# Mutating a minibinder against UPF0102 protein AL1_13060

The target was UPF0102 protein AL1_13060 from Rikenellaceae.

Target sequence: MTAAAETGRAGERAATEYLRRAGYEICALNWRQGRYELDIVACREGVLHFVEVKTRRSGSLTPPEAAATQRKFRALSRAAACYLRTVGWEGEVQFDLAAAEAAADGSVRVELIENALEYNW

Starting binder sequence: MSEKEKEEERESRKGLAKAMKQVLEIEEKGKSPEDLEKLLKTKDFKENYDKMSEEQKKAFRKLMLNIE

A model of the two together, with the target as the first chain:
């Protein structure tokens, strides 16, 4: 298990807990169907949220990886559409980013950025 | 936020969801550029797409349609 993988799992757990405390119902965690993968699918007030988790260590300055990020978001879009079809969802959808910051002491802070598809992708 | 603005956001999010499913269906059925072009010209797709905000349209073109 790499340090990056352990950090990523901690971020996902913290984001899940954050969403539960904020009143979201967790519909799926680490959802997979074939090549499709989704970090967190959550519902609140009739809106289905596809929440991508990005975890960083405190003090890290990681340059943007635009091409790799774009490929990831294209895959996320397909996975979300597959999920919608699979569960028969015909209502509202939203794409959010859970920005998780992992501190050296093992604590993780989470910021939920709603509608991240419109501004960060 | 006014009731009108809330309704516009709801319609935008519903349009996004519907358009995403429409494109995925074409892709999974052995998509071709011709099949995608046919979808983009349909009234149903245009209605879903036109409900989107400008930022959603930009992201949709980039991510779902592979158009910059």
């Amino acid at each position: 298990m790499t340090a990056a993988a352990e950090t990523g799992r901690a971020g996902e757990r913290a984001a899940t807990e954050y969403l539960r405390r904020a009143g979201y119902e967790i519909c799926a965690l680490n959802w997979r169907q074939g090549r499709y993968e989704l970090d967190i699918v959550a519902c609140r007030e009739g809106v289905l949220h596809f929440v991508e988790v990005k975890t960083r260590r405190s003090g890290s300055l990681t340059p943007p990886e635009a091409a790799a990020t774009q490929r990831k978001f294209r895959a996320l879009s397909r996975a979300a559409a597959c999920y919608l079809r699979t569960v028969g969802w015909e209502g509202e959808v939203q794409f959010d980013l859970a920005a998780a910051e992992a501190a050296a002491d093992g604590s993780v802070r989470v910021e939920l950025i709603e509608n991240a598809l419109e501004y960060n992708w | 936020m006014s009731e009108k603005e809330k309704e516009e956001e709801r319609e935008s999010r519903k349009g996004l969801a519907k358009a995403m499913k429409q494109v995925l269906e074409i892709e999974e059925k052995g998509k071709s550029p011709e099949d995608l072009e046919k979808l983009l010209k349909t009234k149903d797709f245009k209605e879903n797409y036109d409900k989107m905000s400008e930022e959603q349209k930009k992201a949709f073109r980039k991510l779902m349609l592979n158009i910059e």

All structures and effects on binding were predicted by computer rather than measured.

## E27N + E28K + L63M

The mutant E27N + E28K + L63M was predicted to destabilize the complex greatly relative to the starting design, which remained the running best. Binder E27 and E28 had formed salt bridges with target R78 and R85, respectively, and E28 had hydrogen-bonded to target Y36. Binder L63 had rested against target F73, R74 and W121.

The mutant could not be placed reliably on the target. Removing acidic partners from arginines and adding a lysine nearby was a plausible cause, although L63M may also have contributed.

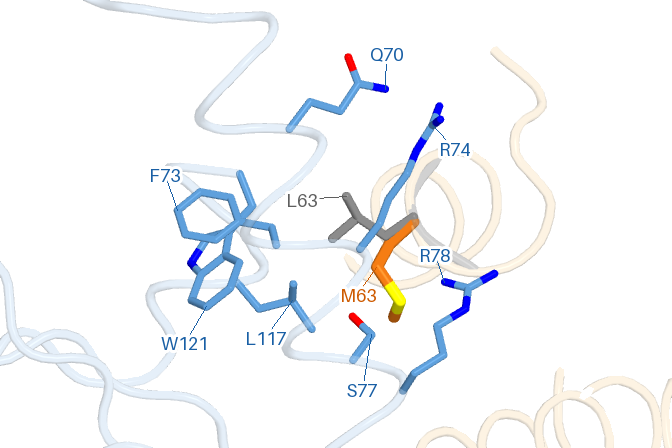
L63M overlaid on the earlier pose near target F73, R74 and W121, with the old side chain gray, the new one orange and target residues blue. These views use one predicted model apiece and draw its polar contacts as dashes; the text follows the consensus of the predictions, so the two can differ.

## A59S

A59S left predicted stability about the same and was not kept. The alanine had only grazed target L117, whereas the serine hydrogen-bonded to that residue's backbone. The new bond may merely have repaid the cost of taking a hydroxyl group out of water.

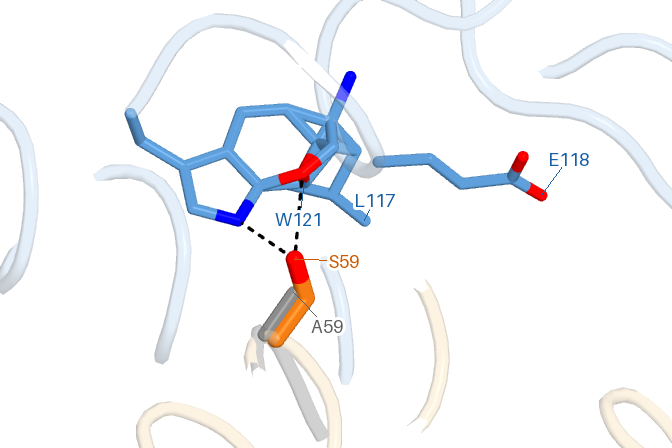
A59S beside target L117, E118 and W121.

## A17K

A17K was predicted to destabilize the complex severely and was discarded. Binder A17 had packed against V93 in a target strand, and the mutant had no dependable binding pose. A site that held a methyl group probably lacked room for a long, charged side chain.

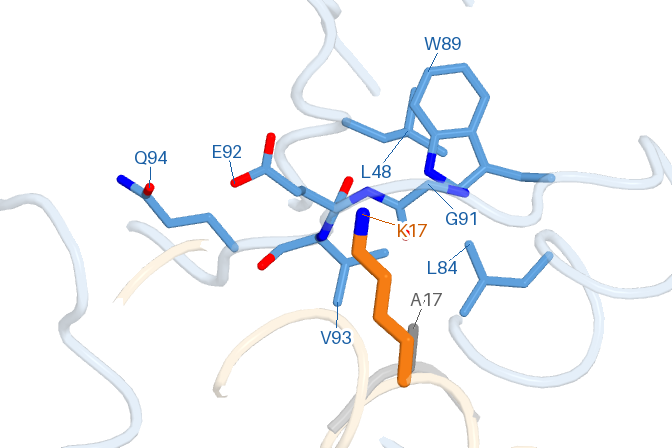
A17K overlaid on the earlier pose near target L84, W89 and V93.

## L16M

With L16M, modelled stability hardly changed, so leucine stayed. Both side chains lay against target V93, suggesting that either of these similarly sized hydrophobic residues could supply the contact.

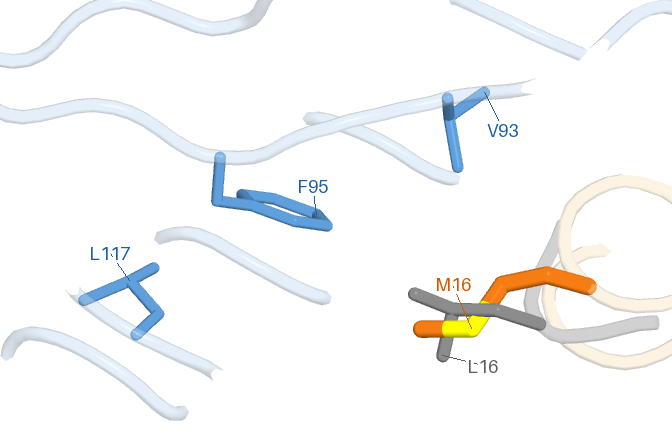
L16M with target V93, F95 and L117.

## R13M

R13M was predicted to destabilize the complex and was dropped. Binder R13 had packed against target E92 and V93 and formed a salt bridge with E92. Methionine retained only the packing against E92. Elsewhere, binder K14 lost contact with target E92, while binder M64 gained contact with target R78. The likely cost was giving up a polar interaction at position 13 with none to replace it.

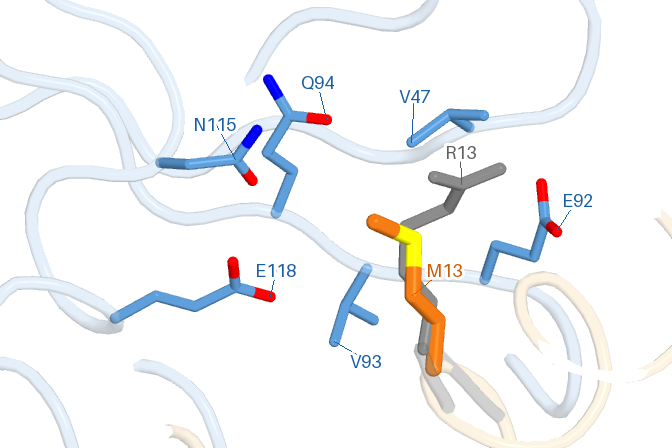
R13M near target E92, V93 and Q94.

## R10Q + R13Y + L24Q

The prediction for R10Q + R13Y + L24Q was a destabilized complex, and the running best stood. Binder Q10 still touched target E92. Binder Y13 lacked arginine's salt bridge and its contact with target V93, but lay against target E92, Q94, N115 and E118, hydrogen-bonding to the last two. Binder L24 had packed against target R78, A81 and C82; glutamine lost the R78 contact and hydrogen-bonded to target Y36 and R85. Binder E25 also gained a salt bridge with target R85.

Added polar contacts were thus no guarantee of improvement. Putting an amide in a hydrophobic leucine's place may have been costly, but no mutation was isolated.

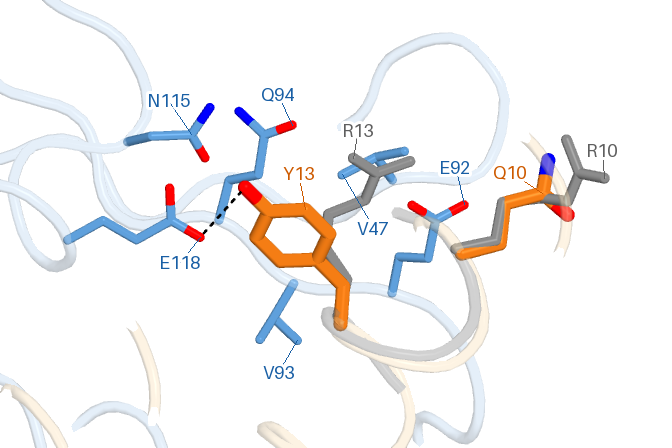
R13Y and R10Q with target E92, Q94, N115 and E118.

## Q22M

Q22M was predicted to stabilize the complex, and this mutant became the running best. Neither glutamine nor methionine at this position in the binder's first helix touched the target consistently. Binder E55, in the fourth helix, gained packing against target Y119, but the contacts offered no direct explanation for the improvement.

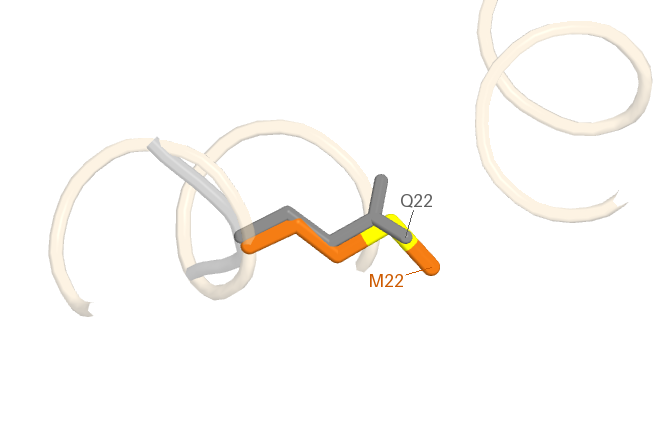
Q22M, with no target residue close enough to be drawn.

## A59S + M64W + N66G

Together, A59S + M64W + N66G were predicted to stabilize the complex, and all three were carried forward. Binder M64 had touched target S77 and hydrogen-bonded through its backbone to target R78. Tryptophan lacked that bond but spread across S77, R78 and A81 on the target helix. Binder residue 59 shifted its packing from target L117 to W121, and N66G removed a hydrogen bond from the binder's terminal loop to target R74. Binder R13 gained a hydrogen bond to target Q94, while binder E55 and K62 lost their packing against target Y119 and Q70.

Broader coverage by tryptophan was a reasonable explanation, especially as A59S alone had been neutral earlier, but the gain could be assigned only to the combination.

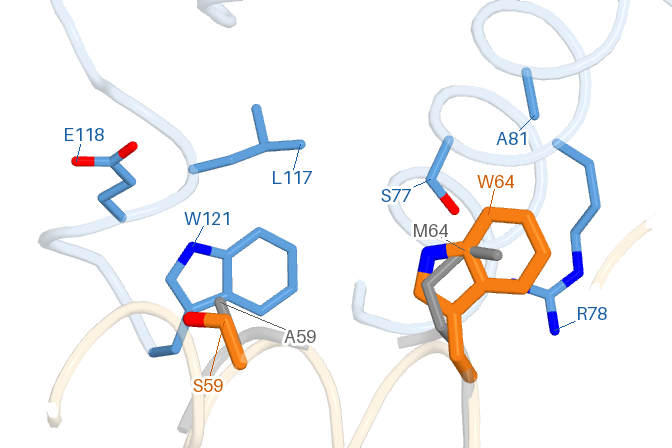
M64W and A59S with target S77, R78, A81, L117 and W121.

## W64F

W64F strongly destabilized the modelled complex, so tryptophan was retained. Phenylalanine kept the contact with target S77 and restored the backbone hydrogen bond to target R78, but no longer packed against R78 or A81. A new contact between binder L63 and target L117 did not compensate. An aromatic ring alone seemed insufficient here, and the reach of the larger indole probably mattered.

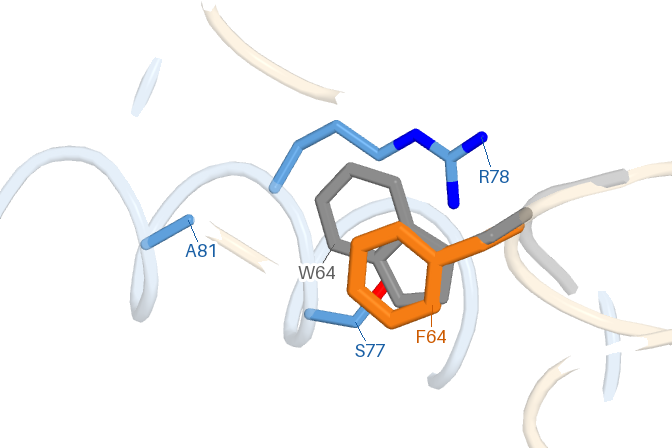
W64F beside target S77, R78 and A81.

## A17G

A17G was predicted to stabilize the complex and joined the running best. Where alanine had pressed against target V93, glycine only brushed target L84 and V93. A hydrogen bond appeared between the backbones of binder R13 and target V93, although R13 lost its bond to target Q94 and binder M20 lost contact with target A80 and A81.

Glycine usually weakens a helix, but removing the methyl group may have let this helix settle closer to the target strand. Tight space would also account for the result with lysine.

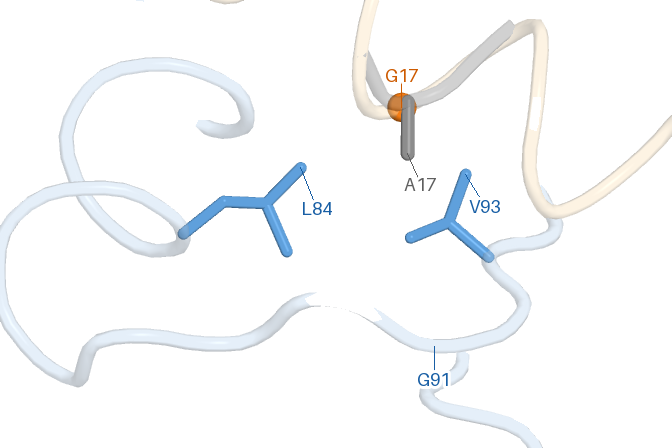
A17G near target L84, G91 and V93.

## R13H

The mutation R13H stabilized the predicted complex and was adopted. Histidine gave up the salt bridge with target E92 and packed against target E92 and Q94 instead of E92 and V93. It preserved the backbone-to-backbone bond with target V93 and added a side-chain hydrogen bond to that residue's backbone. Binder E55 also regained contact with target Y119.

The salt bridge therefore appeared replaceable. Unlike methionine, histidine offered another polar interaction, perhaps better suited to the exposed backbone of the strand.

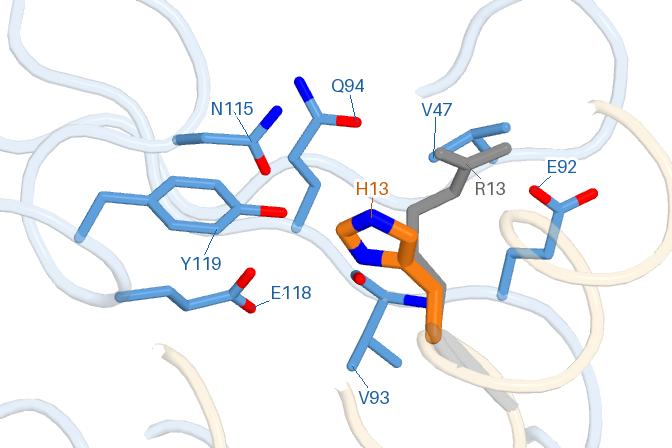
R13H with target E92, V93 and Q94.

## I67E

I67E made little difference to predicted stability and was not kept. The isoleucine, in the binder's terminal loop, had no lasting target contact, and glutamate only skimmed target Q70 and R74. The backbone of binder K62 gained a hydrogen bond to target R74. Position 67 was probably too peripheral for the added charge to matter.

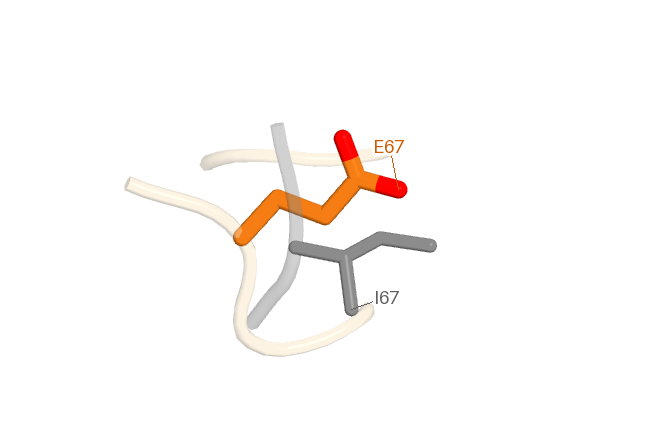
I67E, with no target residue near enough to appear.

## K14R

K14R was predicted to be roughly neutral, and lysine remained. Both residues packed against target G91 and E92, consistent with an exchange that preserved a long side chain and a positive charge.

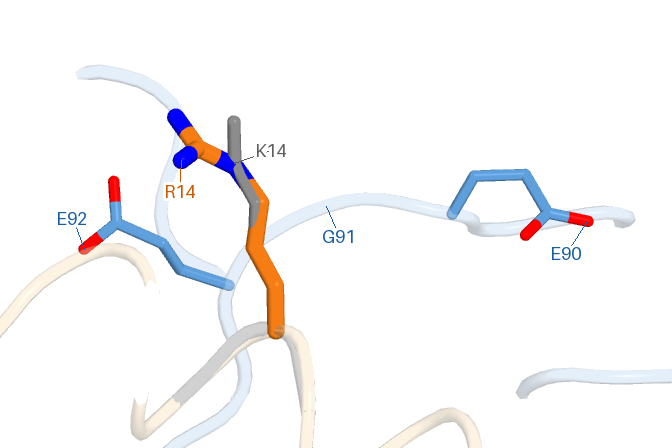
K14R beside target E90, G91 and E92.

## E25N

Computed stability was essentially unchanged by E25N, which was set aside. Binder E25 had made no persistent contact in the running best, whereas asparagine hydrogen-bonded to target R85. Binder E55 meanwhile lost its packing against target Y119. The effects may have cancelled, or each may have been small.

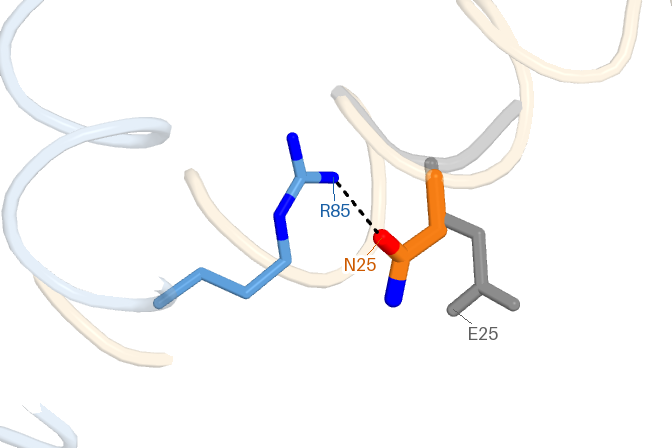
E25N with target R85.

## Q56M

Q56M neither stabilized nor destabilized the modelled complex appreciably, so glutamine stayed. Binder Q56 had packed against target E118 and hydrogen-bonded to it, but methionine scarcely reached it. Binder K18 gained contact with target E90. The lost bond seemed dispensable, possibly because water could satisfy the glutamate instead.

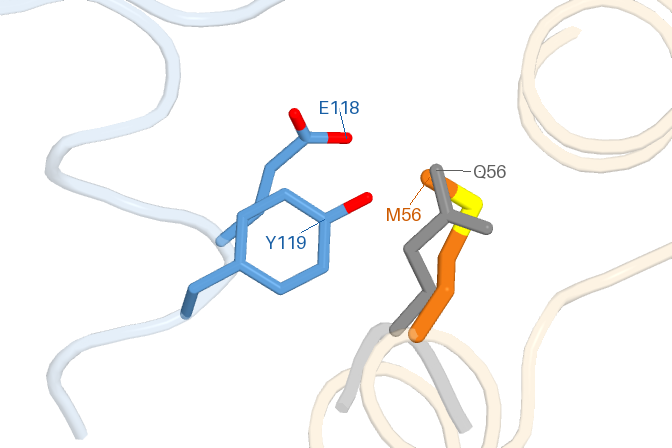
Q56M near target E118 and Y119.

## H13R + K14R + I67E

The mutant H13R + K14R + I67E was predicted to form a complex about as stable as that of the running best and did not replace it. Both binder arginines formed salt bridges with target E92, while histidine's side-chain bond to target V93 was lost. Binder E67 found no steady partner. The backbone of binder K62 gained a bond to target R74, and binder E55 lost contact with target Y119.

Since histidine had outperformed arginine in a single exchange, the accompanying mutations may have offset the reversal, perhaps through the R14 salt bridge.

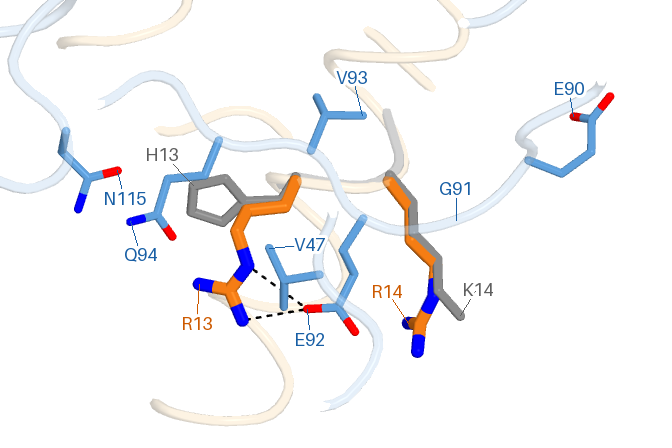
H13R and K14R with target G91, E92, V93 and Q94.

## R13H + A17G + Q22M + A59S + M64W + N66G

The best design overall carried these six mutations. Together they were predicted to stabilize the complex greatly relative to the start, and the interface was modelled with confidence.

Final binder sequence: MSEKEKEEERESHKGLGKAMKMVLEIEEKGKSPEDLEKLLKTKDFKENYDKMSEEQKKSFRKLWLGIE

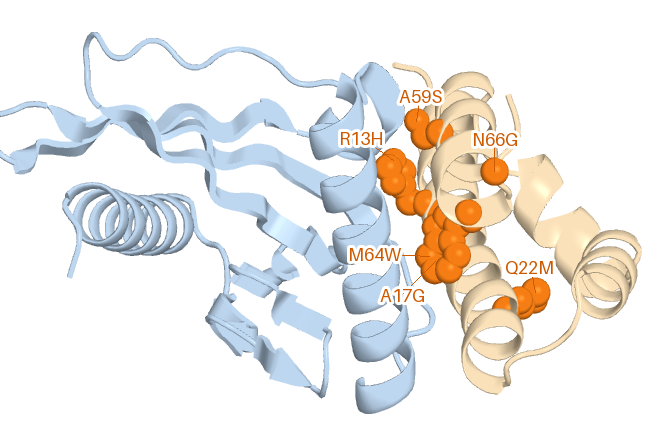
The final complex, with the target pale blue, the binder pale orange and side chains that differ from the start as orange spheres.

Along the binder's first helix, the predictions favored a close approach to target V93, with glycine at position 17, histidine at 13 to bond with the target backbone, and leucine or methionine at 16. Hydrophobic binder M20 met target F95, and binder L24 covered target R78, A81 and C82. Complementary charges accompanied this packing, as binder K21, E27 and E28 paired with target E90, R78 and R85, respectively, although none of these pairs was tested alone. Methionine was favored at binder position 22 without an evident contact.

On the fourth helix, the predictions favored tryptophan at 64 across target S77, R78 and A81, beside the retained binder L63 against target F73 and R74. Single changes at binder positions 14, 25, 56, 59 and 67 mattered little. The choices to avoid, according to the predictions, were lysine at 17, methionine at 13 and phenylalanine at 64. Combined mutants also argued, less directly, against removing the acidic side chains at 27 and 28 or making position 24 polar.